# Fitting a minibinder to a PKD domain, substitution by substitution

A protein surface built from β-strands and loops poses a double chemical problem. Exposed backbone groups need hydrogen-bond partners at the right spacing, while the nonpolar side chains among them need close-fitting cover to exclude water. A binder has to supply both from a single fold. Here the target was a PKD domain-containing protein from Microbacteriaceae, and the binder was an 85-residue miniprotein.

Target sequence: MTIEEVASFFVERPRQSMEPDGWAIVGLDANFIAAASRHTRSATLLGAPAEVRFSPLRYDWSYGDGVTRQAHGPGATWATLQLSEFSPTSTSHAYGSPGTFTVALTVRYSAEYRYAGGPWQPVPGELSAPANDLVVSVLSAQTVLVDQHCGTNPAGPGC

Starting binder: MRKYIVVVEPLPNGNLLALVLDLGSDLMFVFEVPEDDLDEAEEKIEEYYRNNYKSSLYDYIKEKYKGRILKKSNPKKVIEEYLNR

All structures and outcomes below came from computation, not from experiment.

In the starting model, the binder's first strand ran alongside target residues Q142 to D147. Its second strand and the start of its third helix lay against the target's W23, and its loops reached the target's E85 and F86. Each trial altered the parent, meaning the best design up to that point.

## Trial 1: N74->L

The N74->L variant was predicted to be a much weaker binder than the parent. Binder N74, in the loop before the third helix, had rested against the target's W23. With leucine there, no reliable binding arrangement emerged. Leucine is similar in size but cannot form side-chain hydrogen bonds, so the amide may have helped shape the loop. The starting design remained the parent.

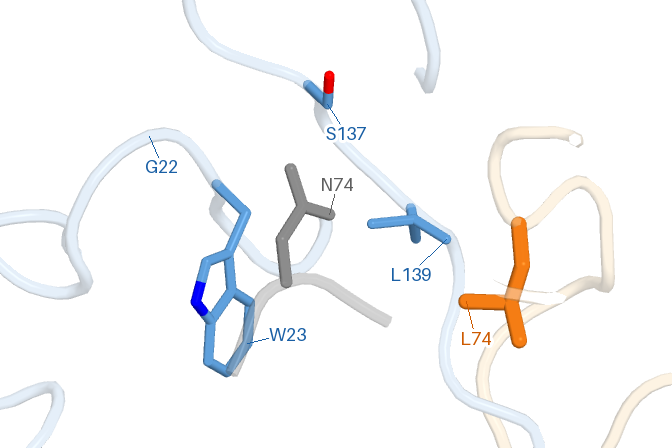
N74->L, laid onto the earlier pose near target G22, W23, S137 and L139, with the old side chain gray, the new one orange and target residues blue. Throughout, dashed lines are the polar contacts of just the one model drawn; the text follows the consensus of the predictions, so the two can differ.

## Trial 2: V6->N

V6->N registered as making little difference to predicted affinity. Binder V6, in the first strand, hydrogen-bonded through its backbone to the backbone of target Q142 and T143, and its side chain touched T143. Asparagine kept the bonds but lost the touch, while binder Y4 came into contact with T143. Strand pairing uses main-chain atoms, which may explain why a polar replacement was tolerated. It was not carried forward.

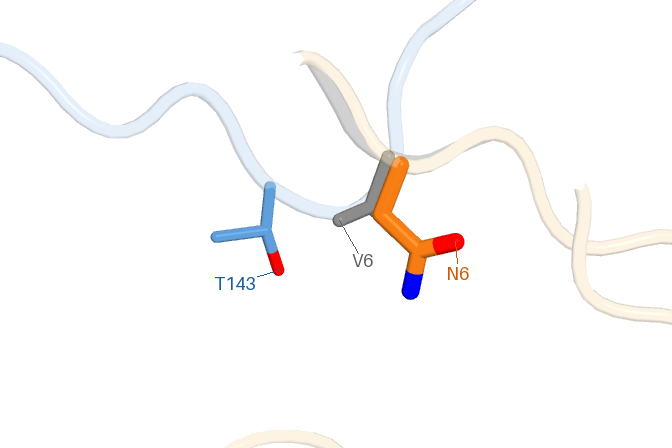
V6->N beside target T143.

## Trial 3: L21->G

Introducing L21->G was predicted to weaken binding severely. Binder L21, in the second strand, had leaned on the target's W23, and the glycine variant could not be placed on the target with confidence. Glycine offers no side chain to cover an indole ring and tends to destabilize strands, so either effect could have contributed. Leucine was retained.

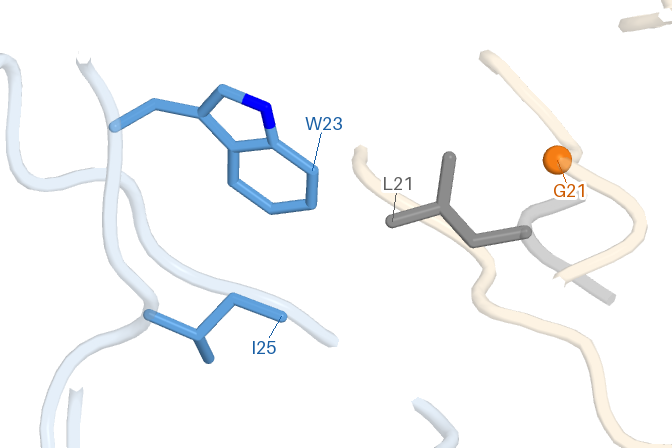
L21->G near target W23 and I25.

## Trial 4: L21->I

With L21->I, modelled binding rose. Isoleucine preserved the contact with the target's W23, and binder I5 gained one with target I25. Isoleucine is as hydrophobic as leucine but branches at the β-carbon, a shape that suits strands. Together with the glycine result, this suggested that position 21 needed nonpolar bulk and was sensitive to its shape. This variant became the parent.

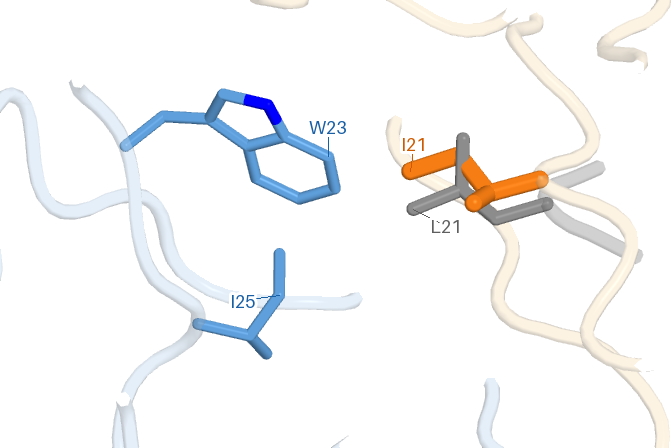
L21->I near target W23 and I25.

## Trial 5: V6->I

The V6->I variant was about level with the parent in predicted binding. In this parent, binder V6 touched both target Q142 and T143. Isoleucine kept the backbone bonds to them, but its side chain met only T143. As with asparagine, the strand pairing survived, and the added carbon brought no evident benefit. Valine stayed.

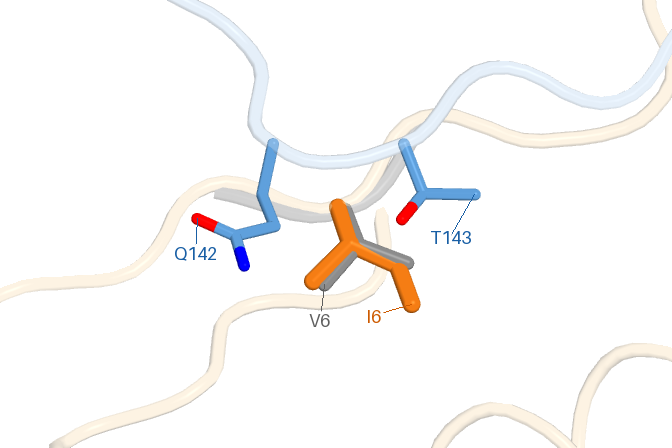
V6->I beside target Q142 and T143.

## Trial 6: S73->L

S73->L was flagged for a large predicted loss of affinity. Binder S73, a loop residue, had only grazed the target's W23, yet the leucine variant gave no trustworthy complex. So faint a contact did not explain the result. A small polar residue may have been needed to shape the loop, and serine was kept.

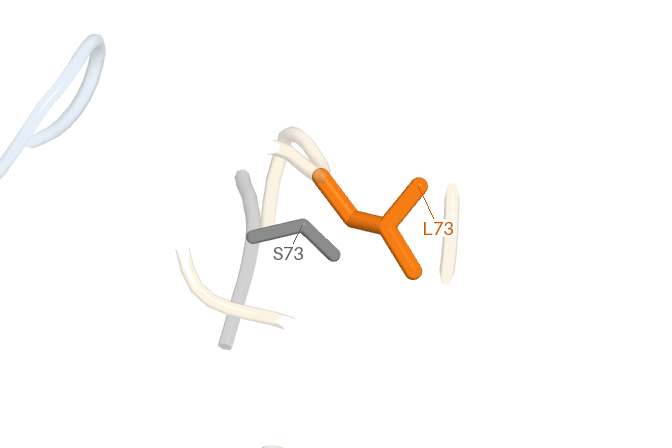
S73->L, with no target residue close enough to be drawn.

## Trial 7: V8->L and N74->Y

Making V8->L and N74->Y together was expected to weaken binding drastically. Binder V8 had lain against target Q142, and binder N74 against target W23. After the change, the binder had no dependable position on the target. Leucine might have fitted the strand less well, or tyrosine might have crowded the loop. The outcome echoed N74->L, but the two effects could not be separated, and neither substitution was kept.

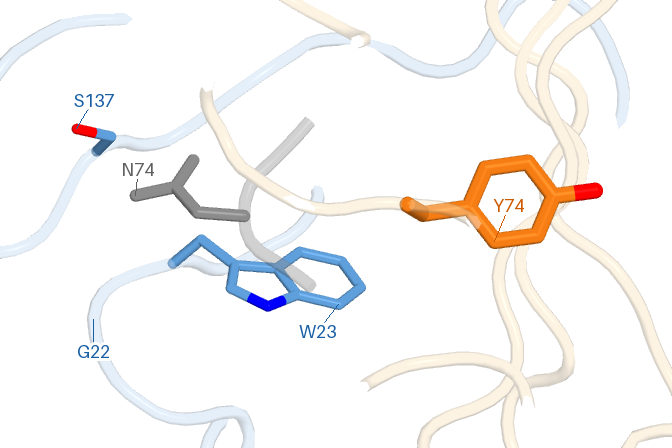
N74->Y, laid onto the earlier pose near target G22, W23 and S137.

## Trial 8: V6->A

When V6->A was tried, computed binding dropped. Alanine kept the backbone bond to target Q142 but lost the one to T143, along with valine's side-chain contacts. Binder Y4 also lost its backbone bond to target L145, binder I5 left target V144, and binder E42 stopped hydrogen-bonding to T143. Binder V7 gained a contact with target A141.

Valine, isoleucine and asparagine had all sustained the pairing, so a lone methyl group may have been too small to steady this strand. The parent was unchanged.

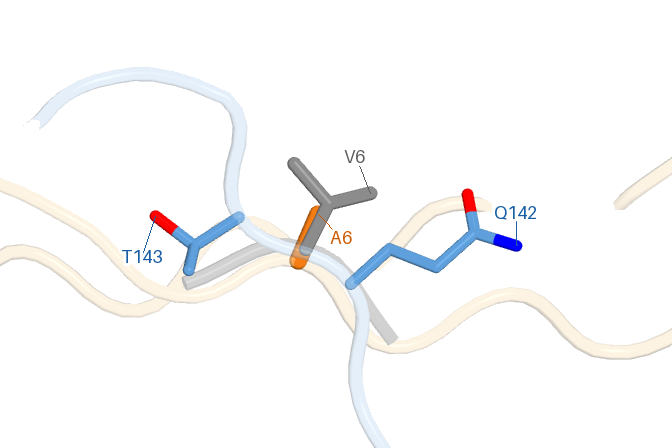
V6->A beside target Q142 and T143.

## Trial 9: L23->K

The L23->K variant was a weaker binder than the parent in the prediction. Binder L23 sat in a loop against the target's F86. Lysine still reached that ring, but the binder shifted, and its K3 and Y4 lost their hold on target L145, including Y4's backbone bond. Although the target's acidic E85 was nearby, no salt bridge from the new lysine appeared. Compact nonpolar cover probably suited F86 better, and leucine remained.

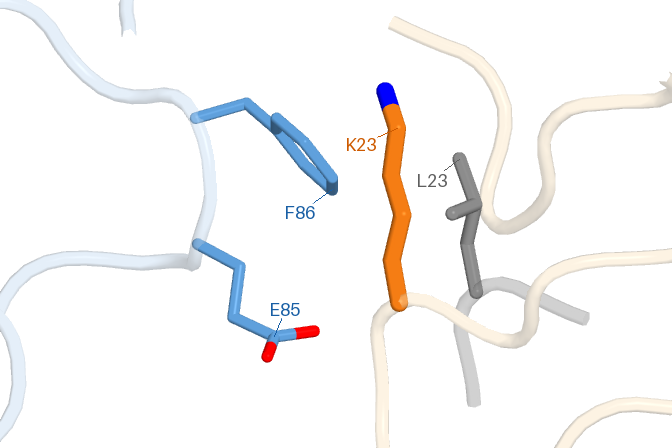
L23->K near target E85 and F86.

## Trial 10: K72->A and P75->W

The pair K72->A and P75->W was marked as a steep predicted loss in affinity. Binder K72 had touched target W23 and formed a salt bridge with target E85. Binder P75, at the start of the third helix, had nestled against target W23 and L139. The double variant yielded no convincing bound structure. Losing the charge pair or forcing a large ring into proline's place could each have been responsible. Both substitutions were discarded.

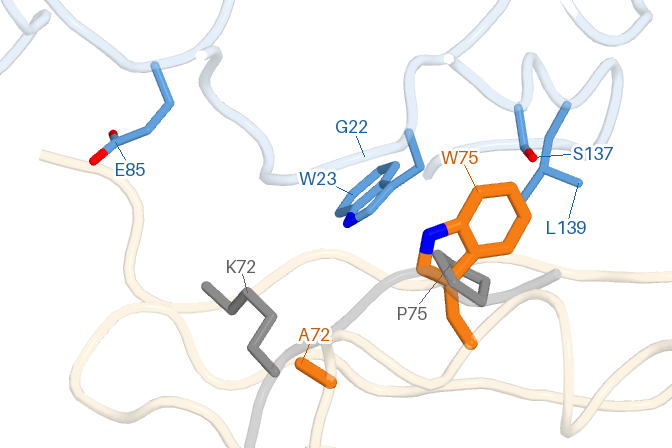
K72->A and P75->W near target G22, W23, E85, S137 and L139.

## Trial 11: P75->A

Introducing P75->A alone was predicted to weaken binding. Alanine merely brushed the target's W23 and no longer met L139. The binder moved, gaining contacts from its V7 to target I25 and its I21 to target F86, plus a hydrogen bond from its E9 to the backbone of target S140. However, binder Y4 lost its backbone bond to target L145, and binder I5 slipped off target I25 and L28.

Proline's compact, rigid ring probably both filled this spot and set up the helix. New contacts did not make up for its removal, and the parent stood.

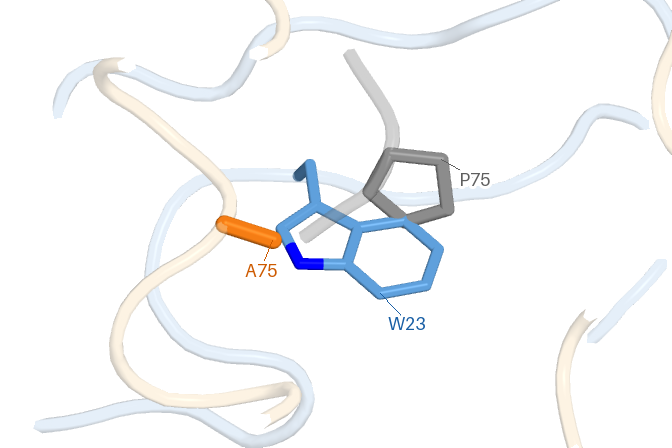
P75->A near target W23, with the old binder laid onto the new pose.

## Trial 12: N74->H and K76->A

With N74->H and K76->A, modelled binding fell. Histidine kept asparagine's contact with target W23, touched target G22 and hydrogen-bonded to its backbone. Binder K76, in the third helix, had only skimmed target T100, S137 and L139, and alanine made no lasting contact. Unlike the other variants at position 74, this one still gave a defined complex, but the added hydrogen bond did not yield a net gain. Which substitution caused the decline was unresolved, and neither was adopted.

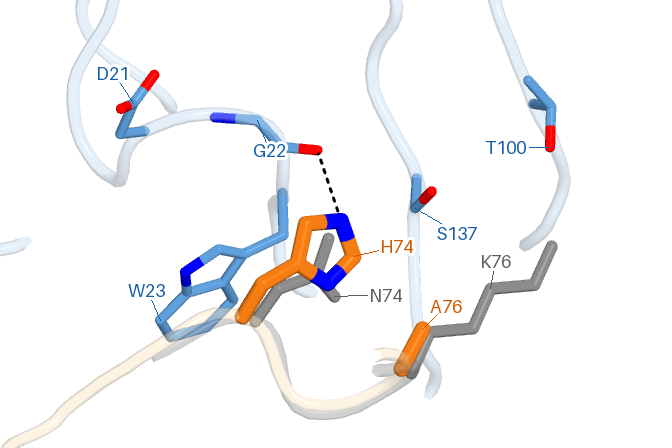
N74->H and K76->A near target D21, G22, W23, T100 and S137.

## Trial 13: R2->N

The R2->N variant was essentially no different from the parent in predicted binding. Binder R2, near the N-terminus, had lain across target L28 and V146. Asparagine made no persistent contact, and binder I5 lost touch with target V144. These losses cost little, perhaps because a flexible terminal side chain had contributed little to begin with. Arginine was left in place.

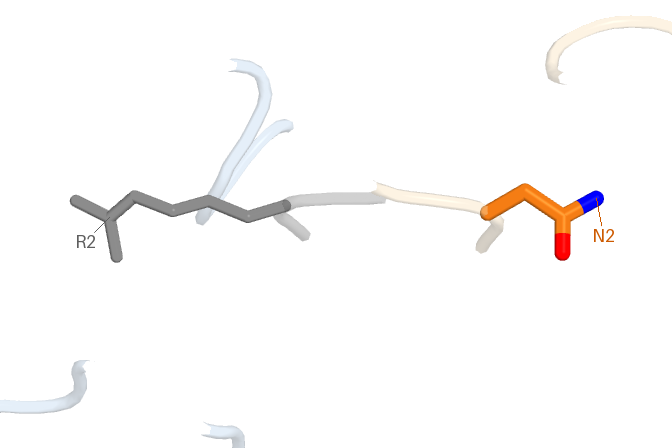
R2->N, with the old binder laid onto the new pose and no target residue close enough to be drawn.

## Trial 14: K3->W

K3->W was flagged for a predicted gain in affinity. Binder K3, at the start of the first strand, had touched target L145 and shared a backbone hydrogen bond with it. That bond was absent with tryptophan, which instead spread across target L145, V146 and D147. Broader cover may have helped, as may the removal of lysine, and this trial could not distinguish them. The variant became the parent.

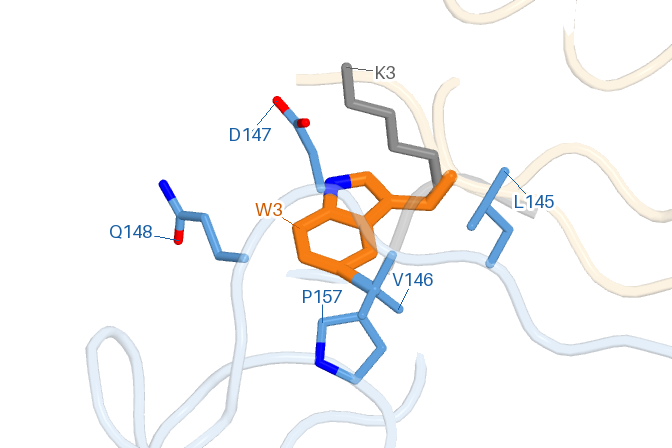
K3->W near target L145, V146, D147, Q148 and P157.

## Trial 15: I5->K

Adding I5->K was expected to weaken binding greatly. Binder I5, in the first strand, had sat among the target's I25, L28, F86 and V144. Lysine kept only L28 from that group and met A141 as the binder shifted. Binder W3 left target V146, and binder Y4 lost both its backbone bond and its side-chain contact with target L145. New contacts with target T143 and Q148 did not compensate.

Burying a charge in a hydrophobic cluster is costly, which probably drove the rearrangement. Isoleucine was retained.

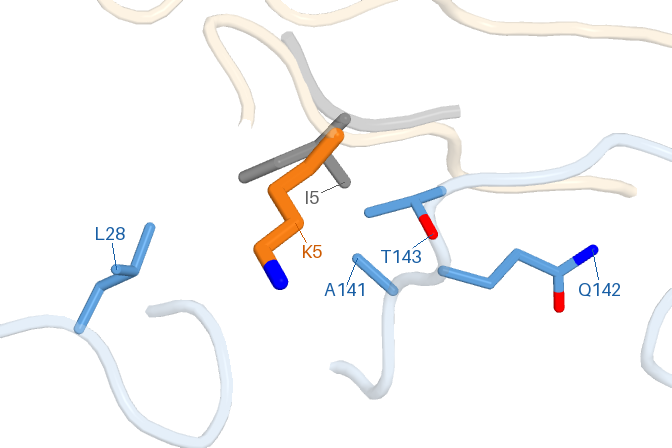
I5->K near target L28, A141, Q142 and T143, with the old binder laid onto the new pose.

## Trial 16: W3->G and Y53->K

When W3->G and Y53->K were tried together, computed binding rose. Glycine gave up tryptophan's broad contact and only skirted target L145 and V146. Meanwhile, binder M1 settled against target L145, and binder R2 formed a backbone bond with the backbone of target D147. Binder position 53, in a loop, had no stable target contact as either tyrosine or lysine.

Glycine may have freed the N-terminus to lie along the target, but an indirect effect of Y53->K could not be excluded. Evidently a large ring at position 3 was not essential. Both substitutions were kept.

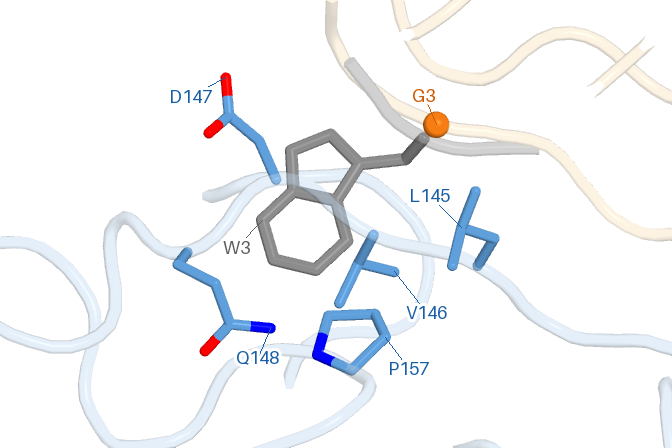
W3->G near target L145, V146, D147, Q148 and P157.

## The final design

The best design overall carried K3->G (by way of tryptophan), L21->I and Y53->K. It was predicted to bind far better than the starting design, with a confidently modelled interface.

Final binder: MRGYIVVVEPLPNGNLLALVIDLGSDLMFVFEVPEDDLDEAEEKIEEYYRNNKKSSLYDYIKEKYKGRILKKSNPKKVIEEYLNR

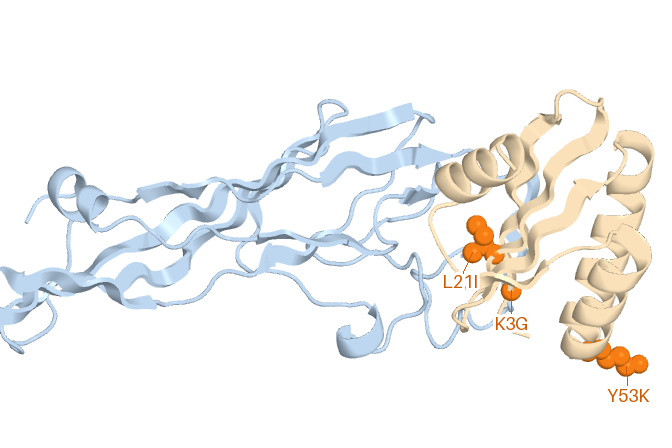
The whole final complex, with the target pale blue, the binder pale orange and the side chains that differ from the start as orange spheres.

## What this target wants from a binder

The predictions favored a binder strand paired with the target's backbone, joining binder V6 to target Q142 and T143, binder Y4 to target L145, and binder R2 to target D147. Position 6 accepted valine, isoleucine or asparagine, but alanine fared worse. The N-terminal side chains were more negotiable: position 2 tolerated asparagine, and improved designs carried either tryptophan or glycine at position 3, the latter tested only with Y53->K.

Beside that strand, the models favored well-fitted nonpolar side chains: binder I5 in the target's I25, L28, F86 and V144 cluster, binder I21 on target W23, and binder L23 on target F86. Lysine at position 5 or 23 and glycine at position 21 were the choices to avoid.

Around the target's W23, the predictions favored keeping the binder's small polar S73 and N74, where leucine was very costly, and its P75, which also covered target L139. The salt bridge from binder K72 to target E85 persisted in the final design, though it was never tested alone. Every variant that altered binder positions 72 to 76 was predicted to bind less well than its parent.